# Mutational analysis of a minibinder against a cupin domain-containing protein

A strand tryptophan stood out in the binding site of the target, a cupin domain-containing protein from Actinomycetota. A 72-residue minibinder covered this residue and the largely nonpolar strands around it, mainly with its second and third helices.

Target sequence: MNGALEELPIEVQQGGIVTRYTEWGDMAVRFARVPAGTDMSPVLEGLPGDRCPSPHWGLVLEGAVRLTGADGEEEVTRAGHAYYWPAGHTARMDEDTAVMEIGPVAAMRQFSEHAKAKFA

Starting binder sequence: SSDVVEEFIEENKEEVEEVEKELNVDLRGFFEVIKEGMKEHSEEDDEEEADENLRGGFKIMLNLALSYIKNR

Predicted complex (target, then binder):
């Protein structure tokens, strides 16, 4: 696996959202483009607590991500900065956003399969 | 073990510097956060295998960033 963007399998492609996802050892990697105004909460519906069960470590390449953690605290991470999203989070993008992120494969796979089912 | 992040950065120095310059990001810091986080979430207890997994993840992330730069 060389990780070229176009070689990563598409995970989801709908409504301007394009994500690509692959697994390597005990890690899973995602690249995502998300248009301004996107709230990820509907995608999370049906997961425990309607929140993402996986920790995510990410790098914002364009735009900004707004995380709401399990405790209700919000954090905004802008382009050029990294983020850590503990399990139990939701996310929203106020701008056109590109991120790359990584997390443990067991939890990330659960989210990936759920997200694919939501957009199917 | 040797510091897997430092070894990876040195082995890929030109590409890492390019990404950090072009995107104005702290890629080394990002890799350090991944290493520390995966210690808490990894089921792999063989240190060499864990480091090999990290190297693979770092390589994928580095190549994604490079591809993003070329395609933006």
């Amino acid at each position: 696996m060389n990780g070229a963007l176009e070689e990563l399998p598409i995970e989801v492609q709908q409504g301007g959202i394009v994500t690509r996802y692959t697994e390597w050892g005990d890690m899973a990697v995602r690249f995502a483009r998300v248009p301004a105004g996107t709230d990820m909460s509907p995608v999370l519906e049906g997961l425990p607590g309607d929140r993402c069960p996986s920790p995510h470590w990410g790098l914002v390449l364009e735009g900004a991500v707004r995380l709401t953690g399990a405790d209700g605290e919000e954090e905004v991470t802008r382009a050029g900065h990294a983020y850590y999203w503990p399990a139990g989070h939701t996310a929203r993008m106020d701008e056109d956003t590109a991120v790359m992120e990584i997390g443990p494969v067991a939890a990330m796979r659960q989210f990936s399969e759920h997200a694919k089912a939501k957009f199917a | 073990s040797s510091d897997v992040v430092e070894e990876f950065i040195e082995e890929n120095k030109e590409e890492v510097e390019e990404v950090e310059k072009e995107l104005n990001v702290d890629l080394r810091g990002f890799f350090e956060v991944i290493k520390e986080g995966m210690k808490e979430h990894s089921e792999e207890d063989d240190e060499e295998e864990a480091d090999e997994n990290l190297r693979g993840g770092f390589k994928i992330m580095l190549n994604l960033a490079l591809s993003y730069i070329k395609n933006r």

All structures and binding effects described here came from computation, and none was measured. At each step, a script mutated the baseline, meaning the best design up to that point. Mutated positions always belong to the binder.

## 1. Positions 30, 42 and 61

For the variant with F to L at position 30, S to R at position 42 and M to K at position 61, predicted binding was far worse. Binder L30 lost target W57 and L59, and binder R42 lost the hydrogen bond to target D26. Binder K61 hydrogen-bonded to the backbone of target M100 and E101, but placing a charge among nonpolar side chains was probably costly. The starting design remained the baseline.

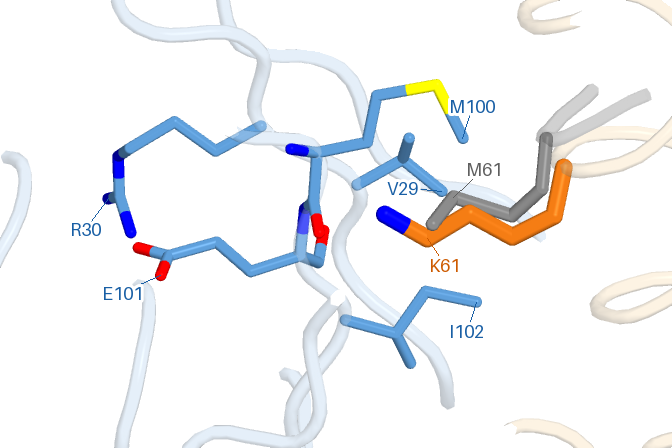
M to K at position 61, with the old side chain gray, the new one orange, and target V29, M100, E101 and I102 blue. In every panel, a dashed line is a polar contact in that particular model; the text follows the consensus of the predictions, so the two can differ.

## 2. Positions 30 and 60

Together, F to W at position 30 and I to L at position 60 had essentially no predicted effect and were not kept. In helix 2, binder W30 preserved the phenylalanine's contacts, reached target M100 and hydrogen-bonded to the backbone of target G58. Binder L60 traded target W24 for M1. Packing lost elsewhere along helix 3 may have offset the additions.

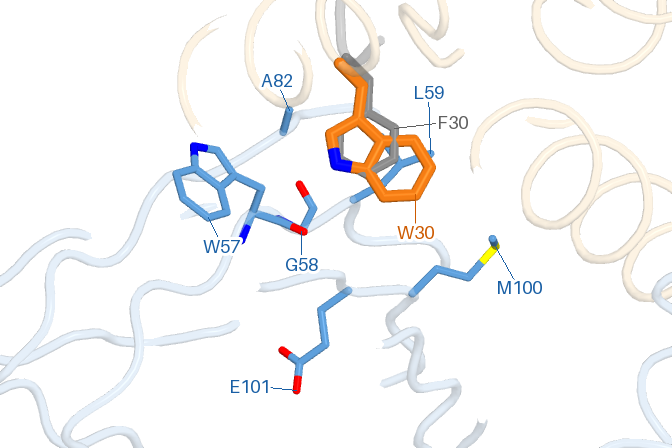
F to W at position 30, with target W57, G58, L59, A82 and M100.

## 3. Positions 30 and 52

The design carrying F to S at position 30 and E to W at position 52 was predicted to underperform the baseline. Binder S30 gave up the ring's packing, and binder W52 found no lasting partner. The binder shifted, its V33 leaving target W57 and its I34 leaving target I102, which suggested that the ring had helped seat helix 2.

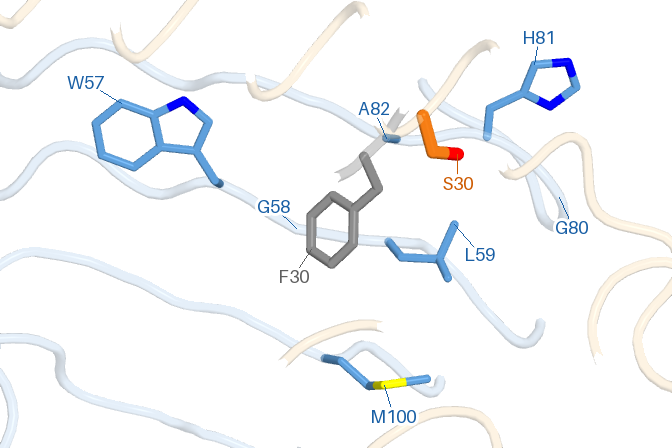
F to S at position 30, beside target W57, L59, G80, H81 and A82.

## 4. Positions 26, 43 and 60

Introduced into the baseline, D to Y at position 26, E to K at position 43 and I to V at position 60 produced no net change in computed binding. The binder's loop position 26 still only grazed target G80, and position 43 stayed unengaged. Binder V60 held target W24 and V29 and added M1, so a smaller branched side chain seemed adequate. None was retained.

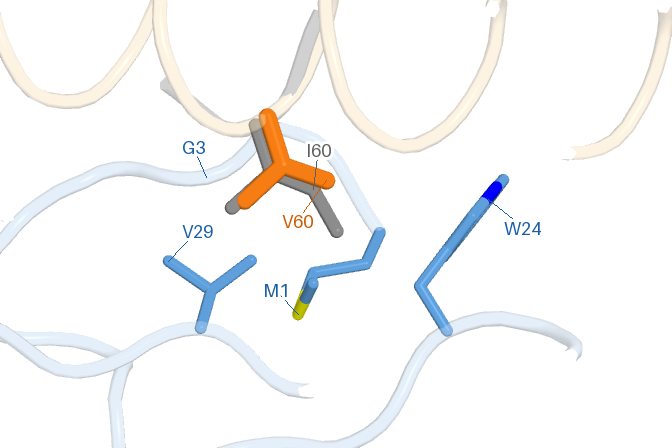
I to V at position 60, with target M1, W24 and V29.

## 5. Positions 24, 63 and 71

With N to D at position 24, N to K at position 63 and N to Q at position 71, the binder was expected to bind much as before. Binder D24 remained peripheral. In helix 3, K63 lost the hydrogen bond to the backbone of target N2, and Q71 lost that to target E6, implying that these bonds contributed little. The baseline stood.

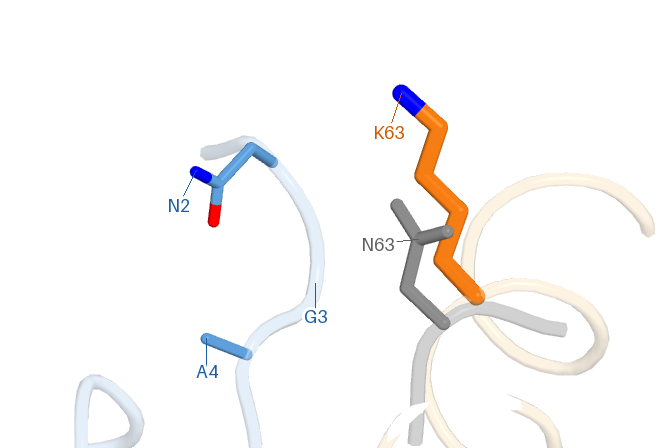
N to K at position 63, near target N2, G3 and A4.

## 6. Positions 25 and 38

The modelled effect of V to D at position 25 with M to N at position 38 was unfavorable. Binder loop residue D25 exchanged packing against target L59 for a hydrogen bond to the backbone of target H81. Binder N38 lost target M27, and binder F30 lost target W57. Short polar groups apparently made poor replacements for nonpolar packing.

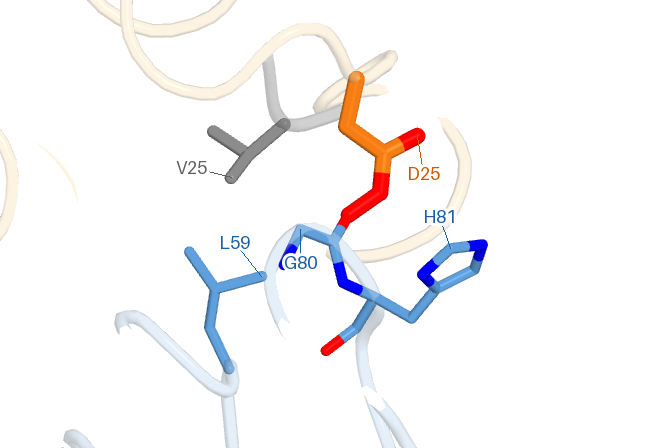
V to D at position 25, with target L59, G80 and H81.

## 7. Positions 23, 34 and 60

The combination of L to V at position 23, I to L at position 34 and I to L at position 60 roughly matched the baseline in predicted binding. Binder V23, in helix 1, settled against target L61, while binder L34 added target W57 and binder L60 added target M1. These conservative exchanges extended contact without evident benefit and were dropped.

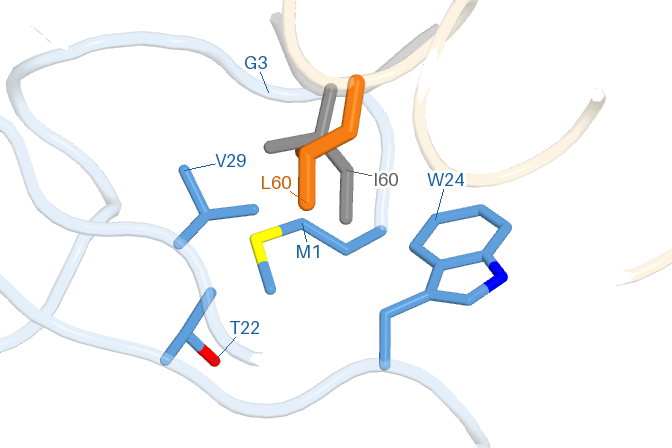
I to L at position 60, with target M1, T22, W24 and V29.

## 8. Position 61

Introduced alone, M to F at position 61 produced a gain in predicted binding and entered the baseline. This helix 3 residue kept target M100 and I102, released V29 and E101, and reached L59. Binder F30 also gained target I102, although binder H41 left target W57. The rigid ring probably filled this nonpolar patch better than flexible methionine had.

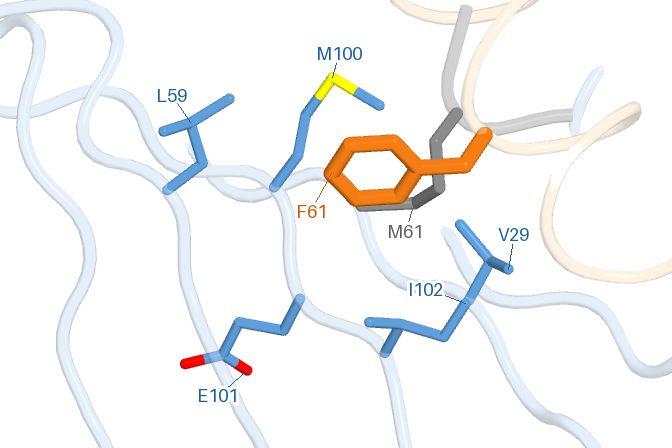
M to F at position 61, among target V29, L59, M100, E101 and I102.

## 9. Positions 34 and 35

For the variant with I to V at position 34 and K to A at position 35, computed binding was better, and both mutations were carried forward. Binder V34 still met target W57 and I102, while position 35 made no stable contact before or after. Elsewhere, binder N53 gained target G25, binder F61 gained target E101, and binder F30 lost target L59. These rearrangements did not clearly explain the improvement.

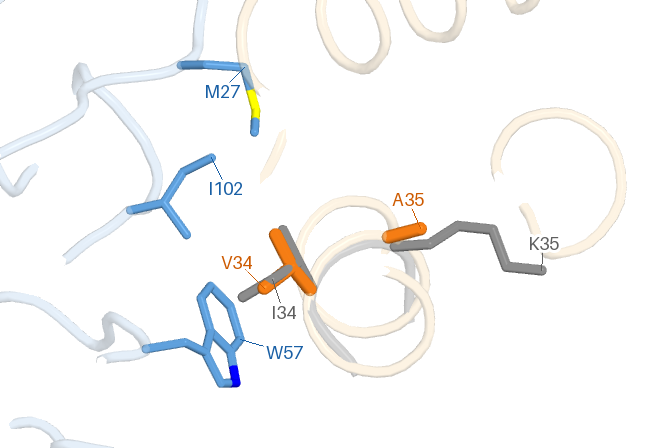
I to V at position 34 and K to A at position 35, with target M27, W57 and I102.

## 10. Position 24

The predicted effect of N to G at position 24 was negligible. Either loop residue only brushed target G80, so removing the side chain presumably sacrificed little. Asparagine stayed.

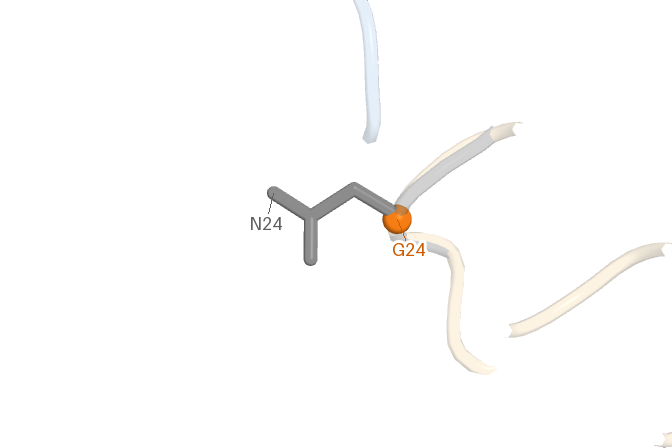
N to G at position 24, with no target residue near enough to draw.

## 11. Positions 60, 61 and 65

A design combining I to V at position 60, F to M at position 61 and A to V at position 65 fell below the baseline in modelled binding. Binder V60 lost target T22, binder M61 lost target E101, and binder V65 kept target M100. Given step 8, removal of the ring was the likeliest cause.

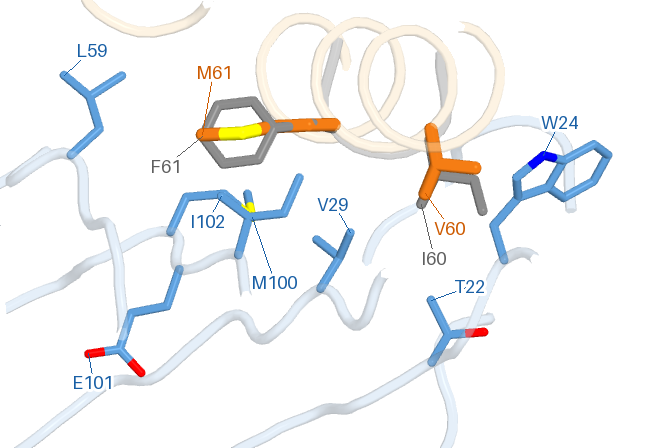
F to M at position 61 and I to V at position 60, with target T22, W24, L59, M100 and I102.

## 12. Positions 27 and 30

Placed in the baseline, L to E at position 27 and F to Y at position 30 produced a large loss in predicted binding. Binder E27 lost a glancing contact with target L59, and binder Y30 gained that leucine but left target W57 and I102. The hydroxyl, the carboxylate or both may have been too polar for this surface.

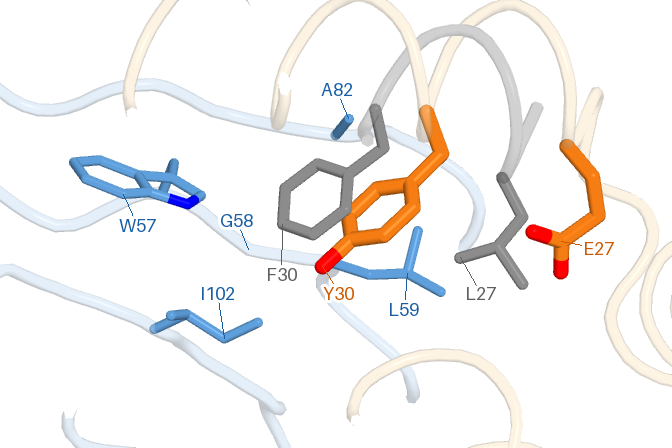
F to Y at position 30 and L to E at position 27, with target W57, G58, L59, A82 and I102.

## 13. Positions 53 and 63

With N to I at position 53 and N to L at position 63, the binder was predicted to bind worse. Binder I53 lay against target W24, G25 and M27 and made a backbone hydrogen bond to W24, but lacked the asparagine's bond to target D26. Binder L63 merely skimmed target N2 and A4. Losing the amide's pairing with aspartate may have outweighed the new packing.

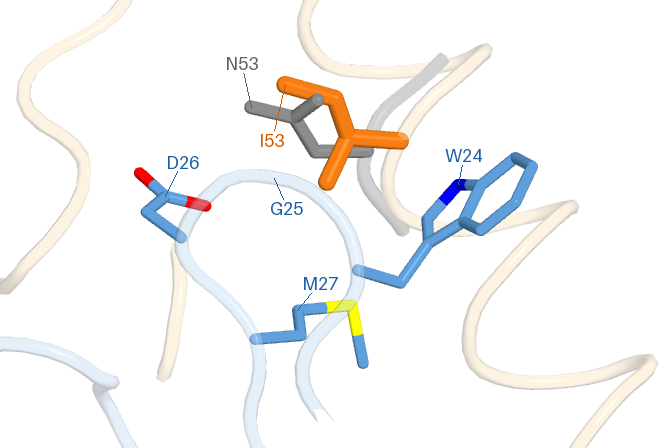
N to I at position 53, with target W24, G25, D26 and M27.

## 14. Position 25

The computed effect of V to L at position 25 was neutral, and valine was retained. Both residues rested against target L59 and G80, and with leucine, binder F30 regained target L59. This loop position seemed to accept either aliphatic side chain.

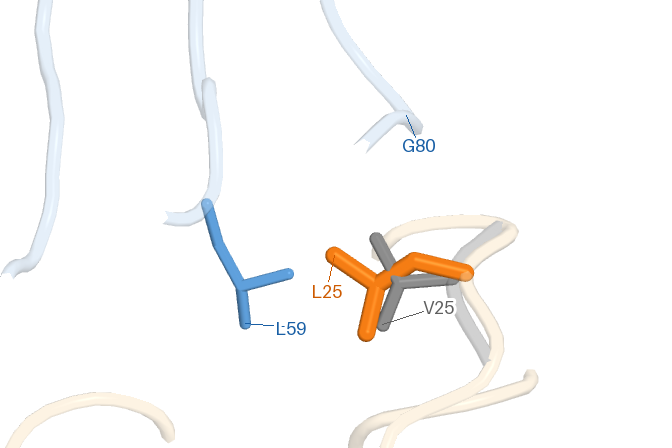
V to L at position 25, beside target L59 and G80.

## 15. Positions 37, 56 and 67

The set of G to Y at position 37, G to I at position 56 and S to I at position 67 was predicted to fall far short of the baseline. The binder could not be placed reliably, leaving its new contacts unknown. Binder G37 and G56 had lain near target W57 and W24, respectively, so bulky replacements may have clashed. Isoleucine also lacked the hydroxyl of binder S67, a residue that had hydrogen-bonded to the backbone of target L5.

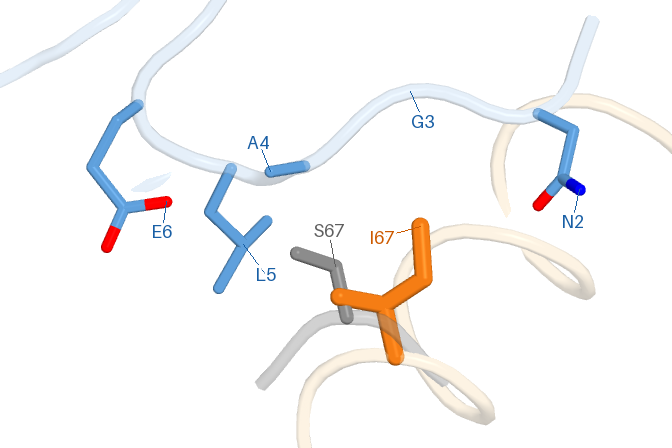
S to I at position 67, with target N2, G3, A4, L5 and E6.

## 16. Positions 30, 65 and 71

Introduced together, F to I at position 30, A to M at position 65 and N to A at position 71 lowered predicted binding. Binder I30 touched only target L59 and A82, losing W57, G58 and I102. Binder M65 added target L59 and L61, and binder A71 was unengaged. The methionine's reach apparently could not make up for the missing ring.

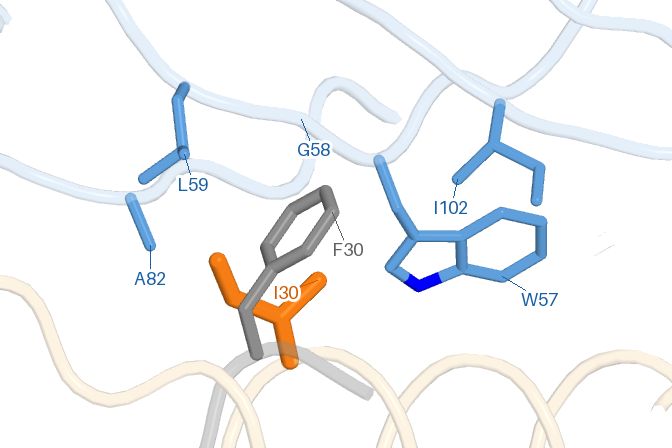
F to I at position 30, with target W57, G58, L59, A82 and I102.

## 17. Positions 44, 57 and 64

For the variant with E to V at position 44, G to A at position 57 and L to K at position 64, modelled binding was better, making it the new baseline. Binder V44 packed against target D26, perhaps relieving repulsion between acids. Binder A57 set its methyl against target M27 and may have steadied helix 3. Binder K64 formed a salt bridge with target E7, kept L8 and M100, and exchanged L5 for F31, though it approached the positively charged target R20. The individual contributions were not separated.

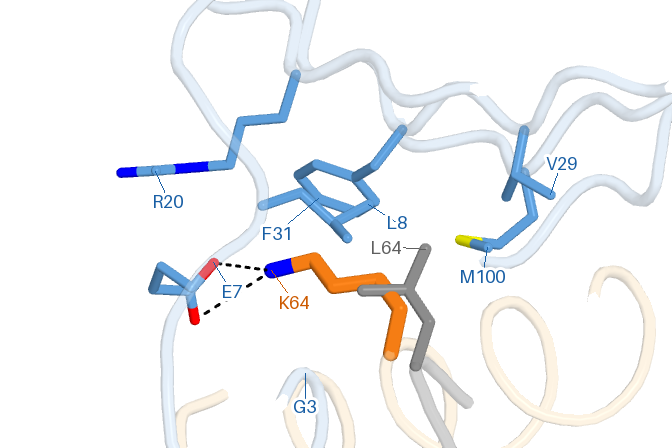
L to K at position 64, with target E7, L8, R20, F31 and M100.

## 18. Positions 30, 58 and 71

The joint effect of F to I at position 30, F to M at position 58 and N to E at position 71 was predicted to be unfavorable. Binder I30 again lost target W57, G58 and I102, and binder M58 scarcely reached target I102. Binder E71 brought a negative charge near target E7, which lost its hydrogen bond to binder S67. Thinner packing and repulsion could both have contributed.

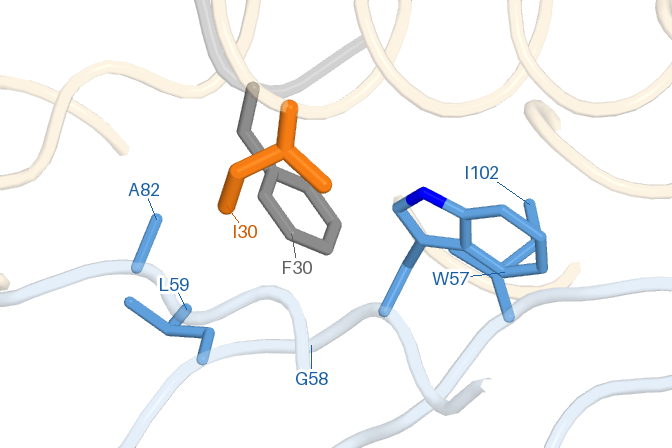
F to I at position 30, beside target W57, G58, L59, A82 and I102.

## 19. Position 57

The single mutation A to M at position 57 underperformed the baseline in computed binding. Beyond target M27, methionine reached W24, A28, V29 and I102. However, binder F58 lost target I102, and binder I60 and F61 both lost target V29. The long side chain seemed to gain its contacts by crowding out its neighbors.

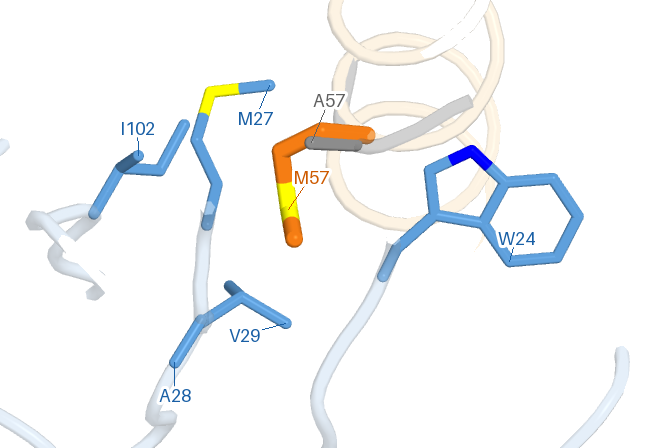
A to M at position 57, with target W24, M27, A28, V29 and I102.

## Final design and predicted preferences

The best design emerged from step 17. It carried I to V at position 34, K to A at position 35, E to V at position 44, G to A at position 57, M to F at position 61 and L to K at position 64. It was predicted to bind far better than the start, with a confidently modelled interface.

Final binder sequence: SSDVVEEFIEENKEEVEEVEKELNVDLRGFFEVVAEGMKEHSEVDDEEEADENLRGAFKIFLNKALSYIKNR

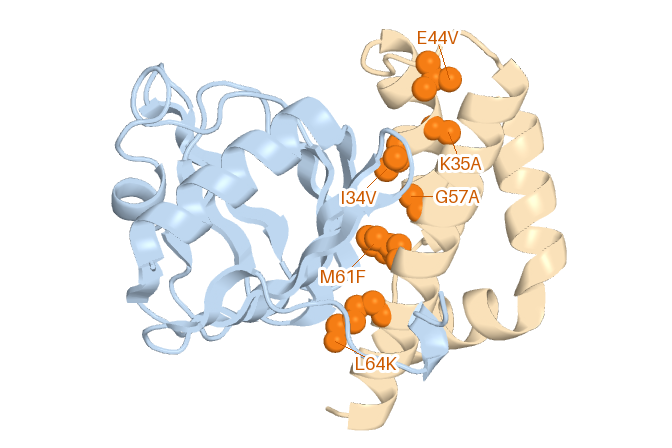
The final complex, with the target pale blue, the binder pale orange and side chains differing from the start as orange spheres.

The predictions favored aromatic rings over the nonpolar strands bearing target W57, L59, M100 and I102. Phenylalanine surpassed methionine at binder position 61. At position 30, phenylalanine or tryptophan maintained contact with target W57, whereas designs with leucine, isoleucine, serine or tyrosine lost it and fared worse, always alongside other mutations.

Around this core, the models accepted aliphatic residues at binder positions 25, 34 and 60 and preferred alanine to methionine at 57. The best design also kept binder M38 against target M27, and paired binder S42 and N53 with target D26 and binder K64 and S67 with target E7. The features to avoid, inferred mostly from combined mutations, were charged or polar groups on the nonpolar face, acids beside target E7 or D26, and bulk at binder positions 37, 56 and 57.